# Binder design review: a bacterial thioredoxin domain-containing protein

The target is a thioredoxin domain-containing protein from a bacterial candidate phylum, and the binder is a 73-residue minibinder.

Target sequence: MLLFFYGEECPHCHRMMPLLDRLEAEHSVKFQRLETWHNAENARKLKEYDPGGEKCGGVPFFFNINTQAFVCGEVAYEDLLPLIGDAEEADA

Starting binder sequence: SLSDEELFKRFLKNLKKIVKNMKEVFKEEGEDDVEEIAKYLLKQFRDYVEDNPEEIEEAIRDVLENGDDDEDG

Backbone model:
């Protein structure tokens, strides 16, 4: 289960969305995208997976529930690969 | 795709709603701490604010002058 926590108005989050779109297409995966600035239930879920802000302390925040792998903040495309397994690119 | 300026303008228009949402979440943890909410939100815009001081002033002015109905959608 792959999660992407974001804020609707968050600039770093929006810069990551095209990279996430590419990751989903190239590796045939799907993230649940959970908006947290306008949705209290999703904000509570973010705090559940990042208690006390120990992993990220904000958004954008990427999390794999099954492996516990995570990525915090605006990163390069290649830094997202550990979330899904490094070797799976759909376009190759 | 929205520019950083457009995202910041939307943030300002929606600031009251965003703060209300965050207060509900912090309240459930037994803390209704405006300072913690402010730190969280500031962290998300830190780079934009630091890089674009003149655009920040213009965005704030625009929202204050034209934002009555736009903030509610």
């Amino acid at each position: 289960m792959l999660l992407f926590f974001y804020g609707e108005e968050c600039p770093h989050c929006h810069r990551m969305m095209p990279l996430l779109d590419r990751l989903e297409a190239e590796h045939s995966v799907k993230f649940q995208r959970l908006e947290t600035w306008h949705n209290a239930e999703n904000a509570r879920k973010l705090k559940e997976y990042d208690p006390g802000g120990e992993k990220c302390g904000g958004v954008p925040f990427f999390f794999n529930i099954n492996t516990q792998a995570f990525v915090c903040g605006e990163v390069a495309y290649e830094d997202l690969l550990p979330l899904i397994g490094d070797a799976e690119e759909a376009d190759a | 795709s929205l520019s950083d300026e457009e995202l910041f303008k939307r943030f300002l228009k929606n600031l009251k709603k965003i703060v209300k949402n965050m207060k509900e979440v912090f309240k459930e943890e037994g803390e209704d701490d405006v300072e913690e909410i402010a730190k969280y939100l500031l962290k998300q815009f830190r780079d934009y604010v630091e890089d674009n001081p003149e655009e920040i002033e213009e965005a704030i002015r625009d929202v204050l002058e034209n934002g009555d109905d736009d903030e509610d959608g």

Every structure and every binding effect described here is computed; none has been measured.

## Helix 1 along target Thr36 to Lys47

The first mutant carries N21M, on the binder's first helix. In the starting design, which is the first incumbent, the Asn21 side chain hydrogen-bonds to the backbone of target Thr36, Trp37 and Ala40, and it also packs against target His38 and Ala40. Predicted affinity stays level, and the incumbent is kept. Met21 gives up the hydrogen bonds and lies against target Trp37, His38, Asn39, Ala40 and Ala43, while the binder's Val25 loses its contact with target Lys47. Probably the new nonpolar contact roughly pays for the lost polar ones.

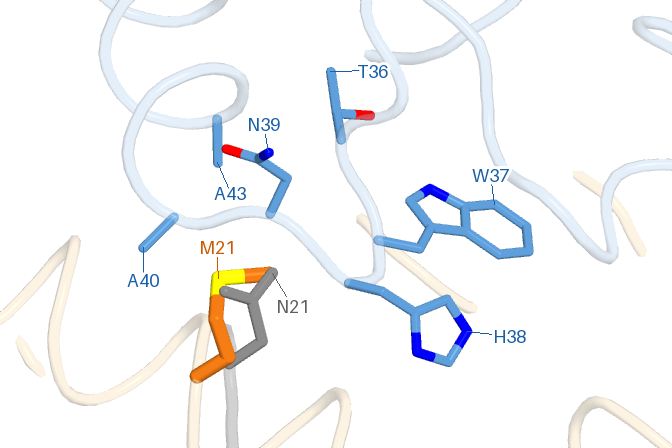
N21M, with the old side chain in gray, the new one in orange and target residues, including Trp37, Ala40 and Ala43, in blue. In every panel, a dashed line is a polar contact in that particular model; some don't hold up in repeat predictions, and the text doesn't count them.

The next mutant tests N21T at the same site, so the same set of hydrogen bonds and contacts is at stake. Again there is no real change in predicted affinity, and the incumbent stands. Thr21 keeps a side-chain hydrogen bond to the backbone of target Trp37 and packs on Trp37 and Ala40. Elsewhere, the binder's Ile18 loses target His38. Threonine is smaller but still polar, which may be why it preserves part of the original arrangement.

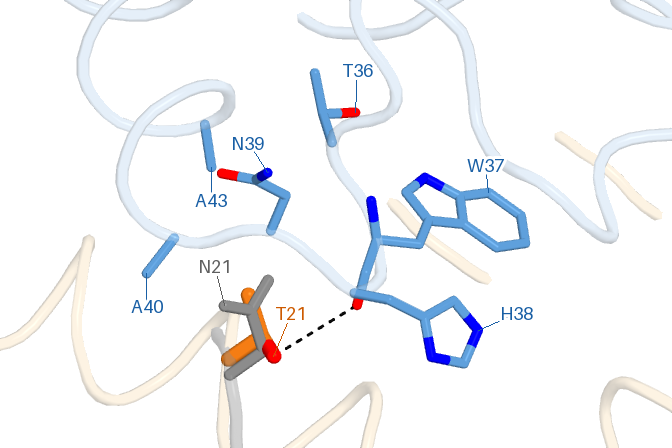
N21T, shown beside target Thr36, Trp37, His38, Asn39, Ala40 and Ala43.

Further along helix 1, E29D shortens an acidic side chain by one carbon. Glu29 packs on target Lys47 and forms a salt bridge with it. Predicted affinity is about the same, so the incumbent carries on. Asp29 keeps its negative charge but makes no lasting contact with the target. The likely reading is that this one charge pair contributes little to the predicted binding.

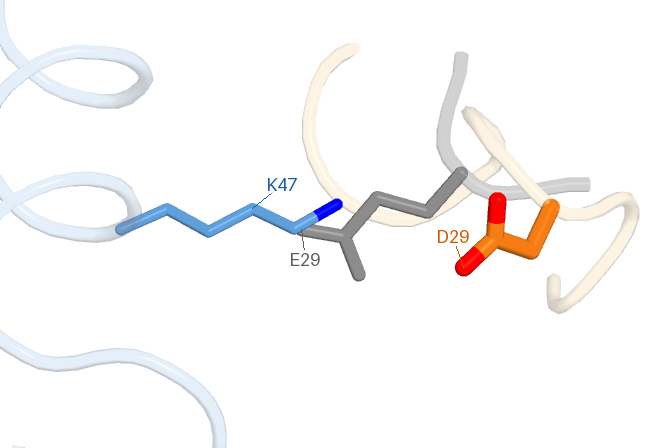
E29D, shown with target Lys47.

## Helix 1 between Arg10 and Val25

F11N replaces an aromatic side chain on helix 1 with a small polar one. Phe11 packs against target Glu9 and Trp37. Predicted affinity falls, and the incumbent is retained. Asn11 has no lasting contact with the target, and the whole binder settles into a shifted position. The binder's Asp4 loses its salt bridge with target Arg15, and Leu7 loses target Glu9 and His14. New contacts form from Met22 to target Ala43, Gln44 to Gly58 and Tyr48 to Trp37, but they do not make up the difference. Asparagine is probably too small and too polar to replace phenylalanine beside a tryptophan.

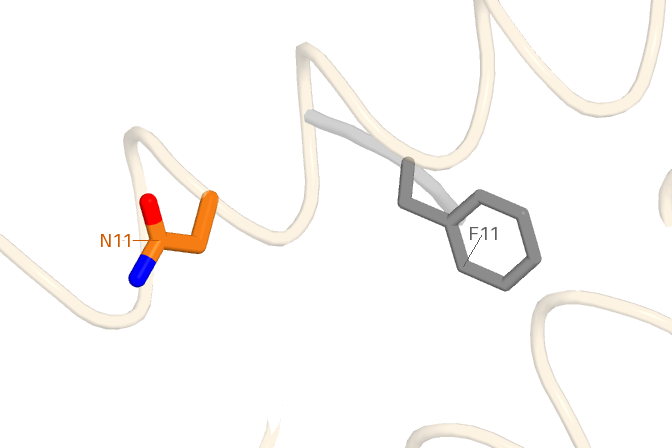
F11N, with the old binder laid onto the new pose; no target residue is close enough to be drawn.

V25W puts a much larger aromatic side chain on the same helix. Val25 packs against target Ala40, Ala43, Arg44 and Lys47, all on one target helix. Predicted affinity falls sharply, and the incumbent remains. The model no longer places the binder on the target reliably, so no contacts can be read for Trp25. A plausible cause is bulk: valine fits against this helix, and tryptophan may need more room than there is.

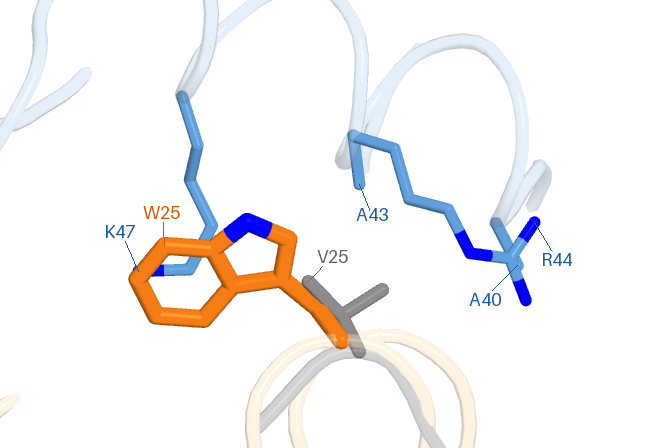
V25W, with the mutant laid onto the earlier design's pose near target Ala40, Ala43, Arg44 and Lys47.

R10L exchanges a positive side chain for a nonpolar one. Arg10 only just reaches target Glu9, despite their opposite charges. Predicted affinity does not move appreciably, and the incumbent stays in place. Leu10 does pack on Glu9, but a nonpolar side chain probably gains little from a charged neighbor.

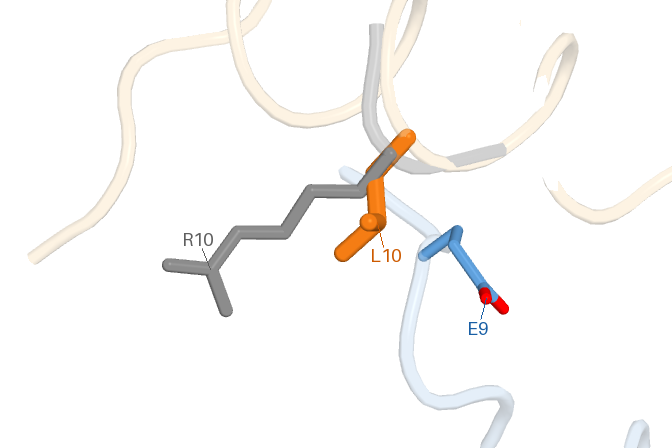
R10L, shown with target Glu9.

## Both binder helices, from Leu7 to Lys43

K43Y lies on the binder's second helix, near a target loop. Lys43 makes only marginal contact with target Cys56 and Gly57. The mutant ranks level with the incumbent in predicted affinity and does not replace it. Tyr43 finds no lasting contact with the target. Since the lysine contributes so little here, there is probably little to lose.

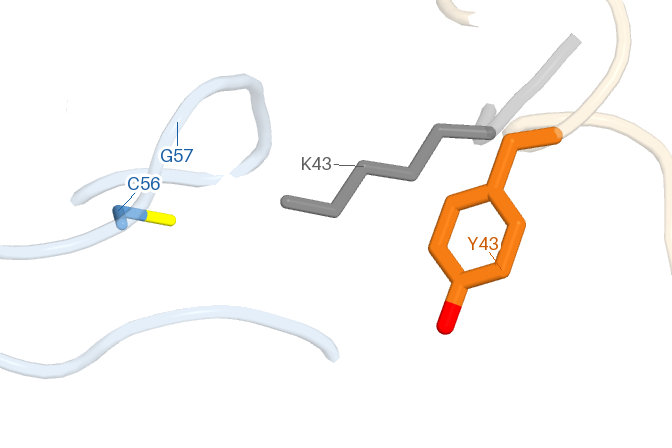
K43Y, shown with target Cys56 and Gly57.

Back on helix 1, L7Y trades an aliphatic side chain for an aromatic one carrying a hydroxyl. Leu7 packs on target Glu9, Pro11 and His14. Predicted affinity is unchanged within the resolution of the ranking, and the incumbent is kept. Tyr7 packs on the same three residues, and the binder's Asp4 gains a contact with target Pro11. Both side chains are large and largely nonpolar, which may explain why they are interchangeable here.

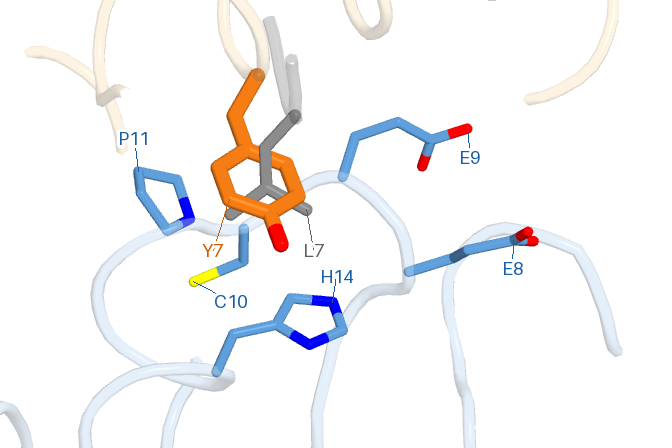
L7Y, shown with target Glu8, Glu9, Cys10, Pro11 and His14.

Y40L removes an aromatic ring and its hydroxyl from helix 2. Tyr40 hydrogen-bonds to target Trp37 and packs on target Gly58. Once more the prediction barely shifts, and the incumbent holds. Leu40 has neither contact and only grazes target Gly57. The hydrogen bond seems to carry little weight in the predicted affinity, even though it involves a central target residue.

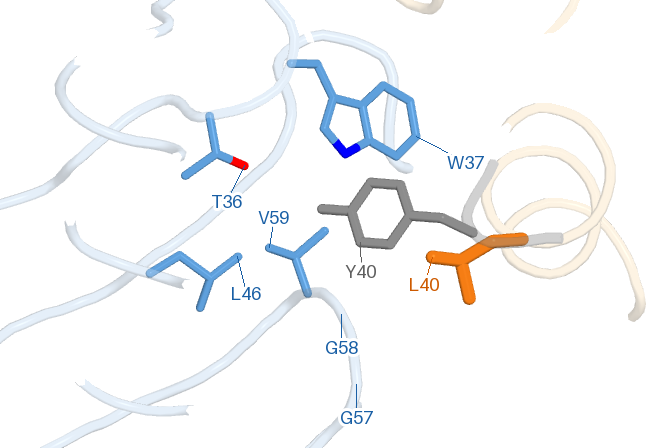
Y40L, shown with target residues that include Trp37, Gly57, Gly58 and Val59.

F26I, on helix 1, swaps an aromatic side chain for a smaller branched one. Phe26 packs on target Lys47 alone. Predicted affinity stays where it was, and so does the incumbent. Ile26 hardly reaches Lys47. A single contact with a lysine is probably a minor part of the interface.

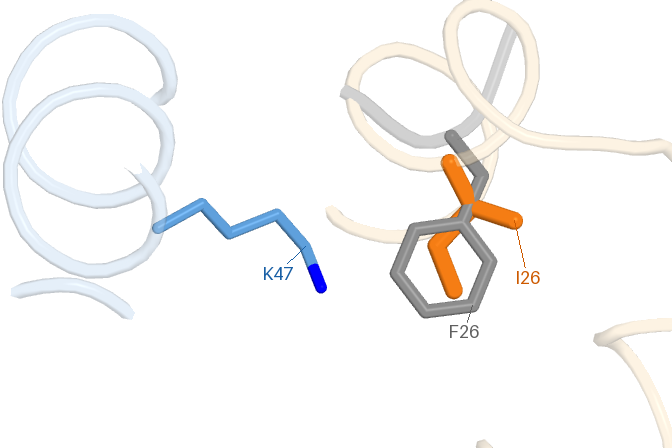
F26I, shown with target Lys47.

## Helix 2 beside target His12 and Val59

Q44Y introduces an aromatic side chain on helix 2. Gln44 packs on target Trp37 and Val59, and its side chain hydrogen-bonds to the backbone of Val59. Predicted affinity holds steady, and the incumbent is not displaced. Tyr44 keeps all of those contacts and adds target Cys10, while the binder's Lys43 gains a side-chain hydrogen bond to the backbone of target Gly57. The contacts alone do not explain why these additions bring no benefit.

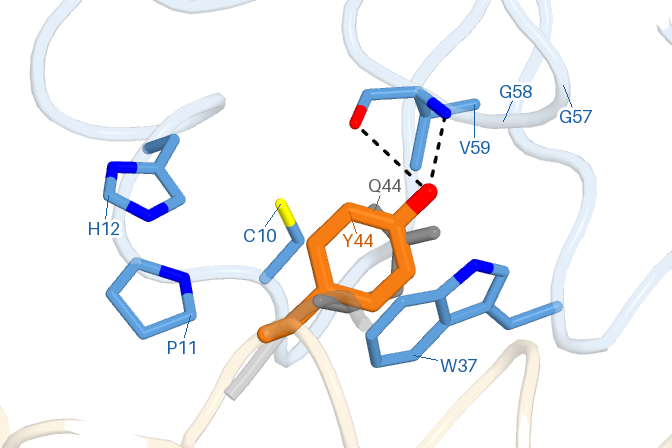
Q44Y, shown with target residues that include Cys10, Trp37, Gly57 and Val59.

D47Y, one helical turn away, replaces a short acidic side chain with a large aromatic one. Asp47 sits close to target His12 but scarcely touches it. Predicted affinity rises, and this mutant becomes the new incumbent. Tyr47 packs on His12. Around it, the binder's Lys43 now packs on target Gly57, Gln44 packs on Gly58, and the Tyr48 side chain hydrogen-bonds to the backbone of Glu9. In exchange, Tyr40 loses Gly58, Gln44 loses Trp37 and Phe45 loses Pro11. The likely gain is an aromatic surface for the histidine ring, which aspartate cannot offer.

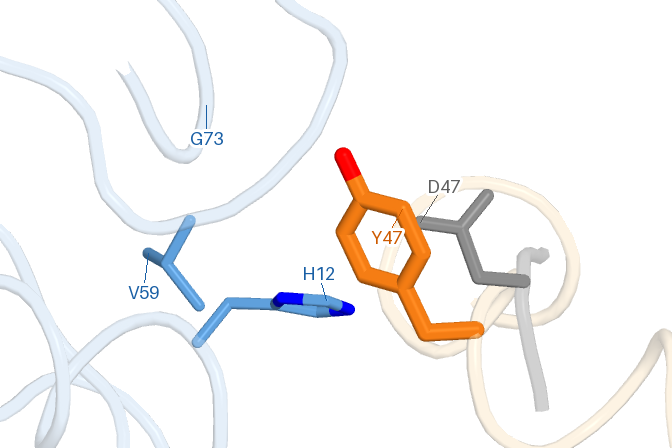
D47Y, with the old binder laid onto the new pose beside target His12, Val59 and Gly73.

## Around target Trp37

With Tyr47 in place, I18Q makes a nonpolar position on helix 1 polar. Ile18 packs on target Trp37 and His38. Predicted affinity falls, and the Tyr47 design remains the incumbent. Gln18 still packs on Trp37 and gains a hydrogen bond to target Glu9, but it loses His38. Nearby, the binder's Asn21 loses its hydrogen bond to the Trp37 backbone, Met22 loses Trp37, and Val25 loses Ala40, although Gln44 gains a side-chain hydrogen bond to the backbone of Gly57. A polar side chain is probably a poorer partner for the tryptophan surface than isoleucine, and the new hydrogen bond does not compensate.

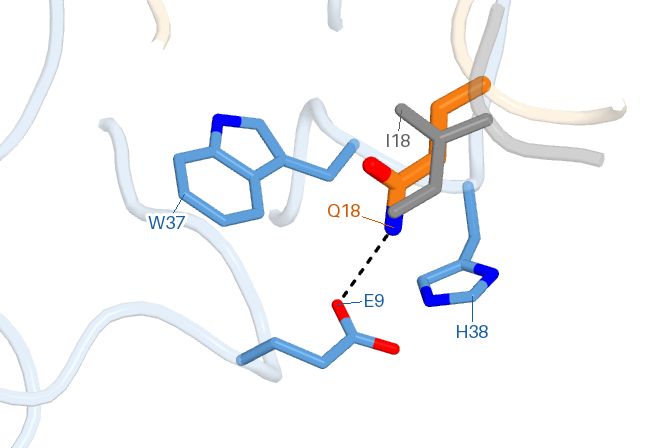
I18Q, shown with target Glu9, Trp37 and His38.

F45K places a positive charge on helix 2 where there was an aromatic ring. In the incumbent, Phe45 packs on target Trp37. Predicted affinity falls here too, and the incumbent is unchanged. Lys45 still touches Trp37, but the binder's Met22 loses its own contact with that residue. Lysine's charged end is likely a poor replacement for an aromatic ring at this spot.

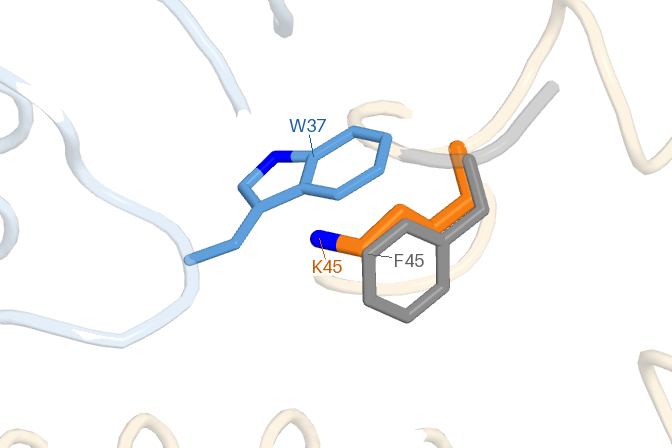
F45K, shown with target Trp37.

N21M now returns, this time in the design that carries Tyr47. Here the Asn21 side chain hydrogen-bonds only to the backbone of target Trp37 and packs on Ala40, fewer contacts than it has in the starting design. This time predicted affinity rises, and the mutant takes over as the incumbent. Met21 packs on target Trp37, His38, Asn39, Ala40 and Ala43, as it does in the first test. The binder's Gln44 regains Trp37, and Tyr48 loses it. One reason for the different result may be that asparagine has less polar contact to give up in this background.

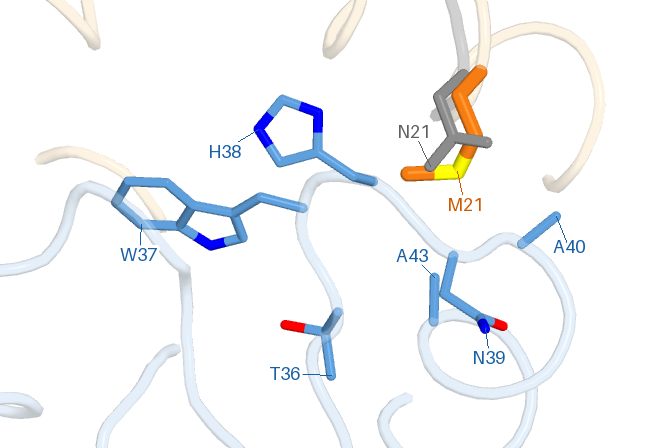
N21M in the Tyr47 design, shown with target residues that include Trp37, His38, Ala40 and Ala43.

M22F alters the neighboring residue on helix 1. Met22 only skims target Thr36 and Ala43. Predicted affinity rises, and the mutant becomes the incumbent. Phe22 packs on target Trp37 and Ala43. The binder's Tyr48 again packs on Trp37, and the backbone of Gln44 hydrogen-bonds with the backbone of Gly57. Some contacts are lost: Met21 leaves His38 and Asn39, and Gln44 leaves Trp37. The aromatic ring probably suits the tryptophan better than the methionine side chain does.

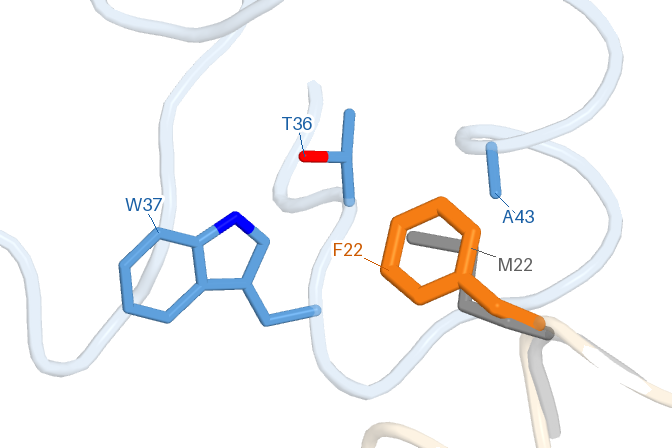
M22F, shown with target Thr36, Trp37 and Ala43.

## Helix 3

E54D shortens an acidic side chain on the binder's third helix. Glu54 has no lasting contact with the target. Predicted affinity is essentially the same, and the incumbent stays. Asp54 makes no lasting contact either, and the charge is preserved, so a flat result is unsurprising.

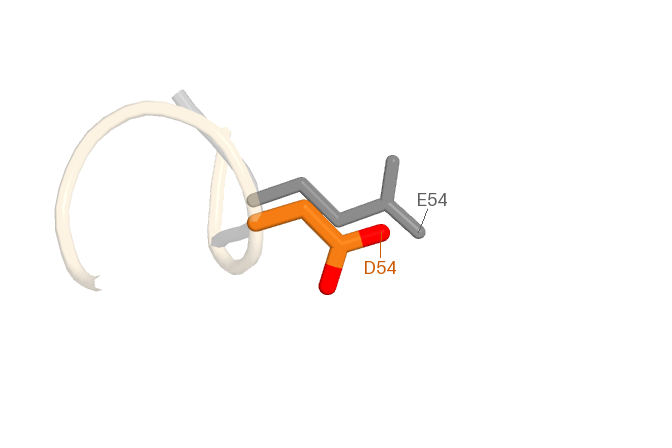
E54D, with no target residue close enough to be drawn.

## The best design overall

The best design combines D47Y, N21M and M22F. Its predicted affinity is far above that of the starting design, and the model places it on the target with confidence.

Final binder sequence: SLSDEELFKRFLKNLKKIVKMFKEVFKEEGEDDVEEIAKYLLKQFRYYVEDNPEEIEEAIRDVLENGDDDEDG

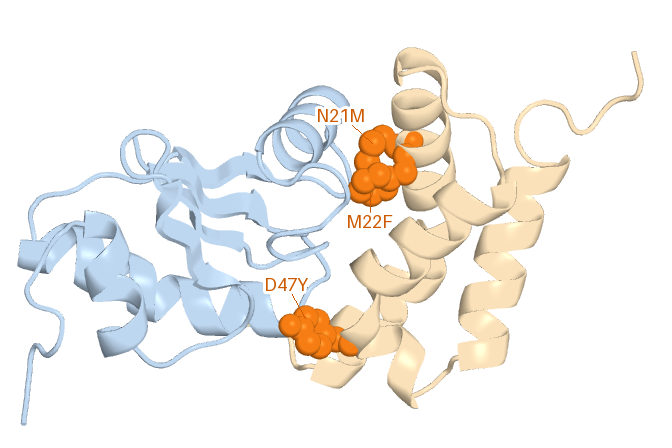
The whole final complex, with the target in pale blue, the binder in pale orange and the side chains that differ from the start as orange spheres.

## What this target wants from a binder

The predictions favor a nonpolar, partly aromatic binder surface around target Trp37. Phe11, Ile18 and Phe45 all touch it, and each polar or charged replacement tried there (Asn11, Gln18, Lys45) lowers predicted affinity. Phenylalanine at position 22 extends this surface, and tyrosine at 47 adds an aromatic partner for target His12.

Position 21 calls for more care. Methionine helps in the Tyr47 design but not in the starting one, and threonine is tested only in the starting one. Position 25 favors a compact nonpolar side chain against the target helix from Ala40 to Lys47; tryptophan is the one replacement tried there, and it is strongly disfavored.

Other sites look tolerant of the changes tried: 7, 10, 26, 29, 40, 43 and 44, all tested in the starting design, and 54, tested in the final one. The result at position 21 is a reminder that such neutrality may not carry over to another background. The salt bridges from the binder's Asp4 to target Arg15 and from Glu28 to Arg44 are present in the final model, but neither is tested directly.

For the next design, the predictions favor keeping the nonpolar contacts around Trp37, avoiding polar or charged replacements at 11, 18 and 45, and avoiding excess bulk at 25. They also suggest retesting a neutral substitution once its surroundings have changed.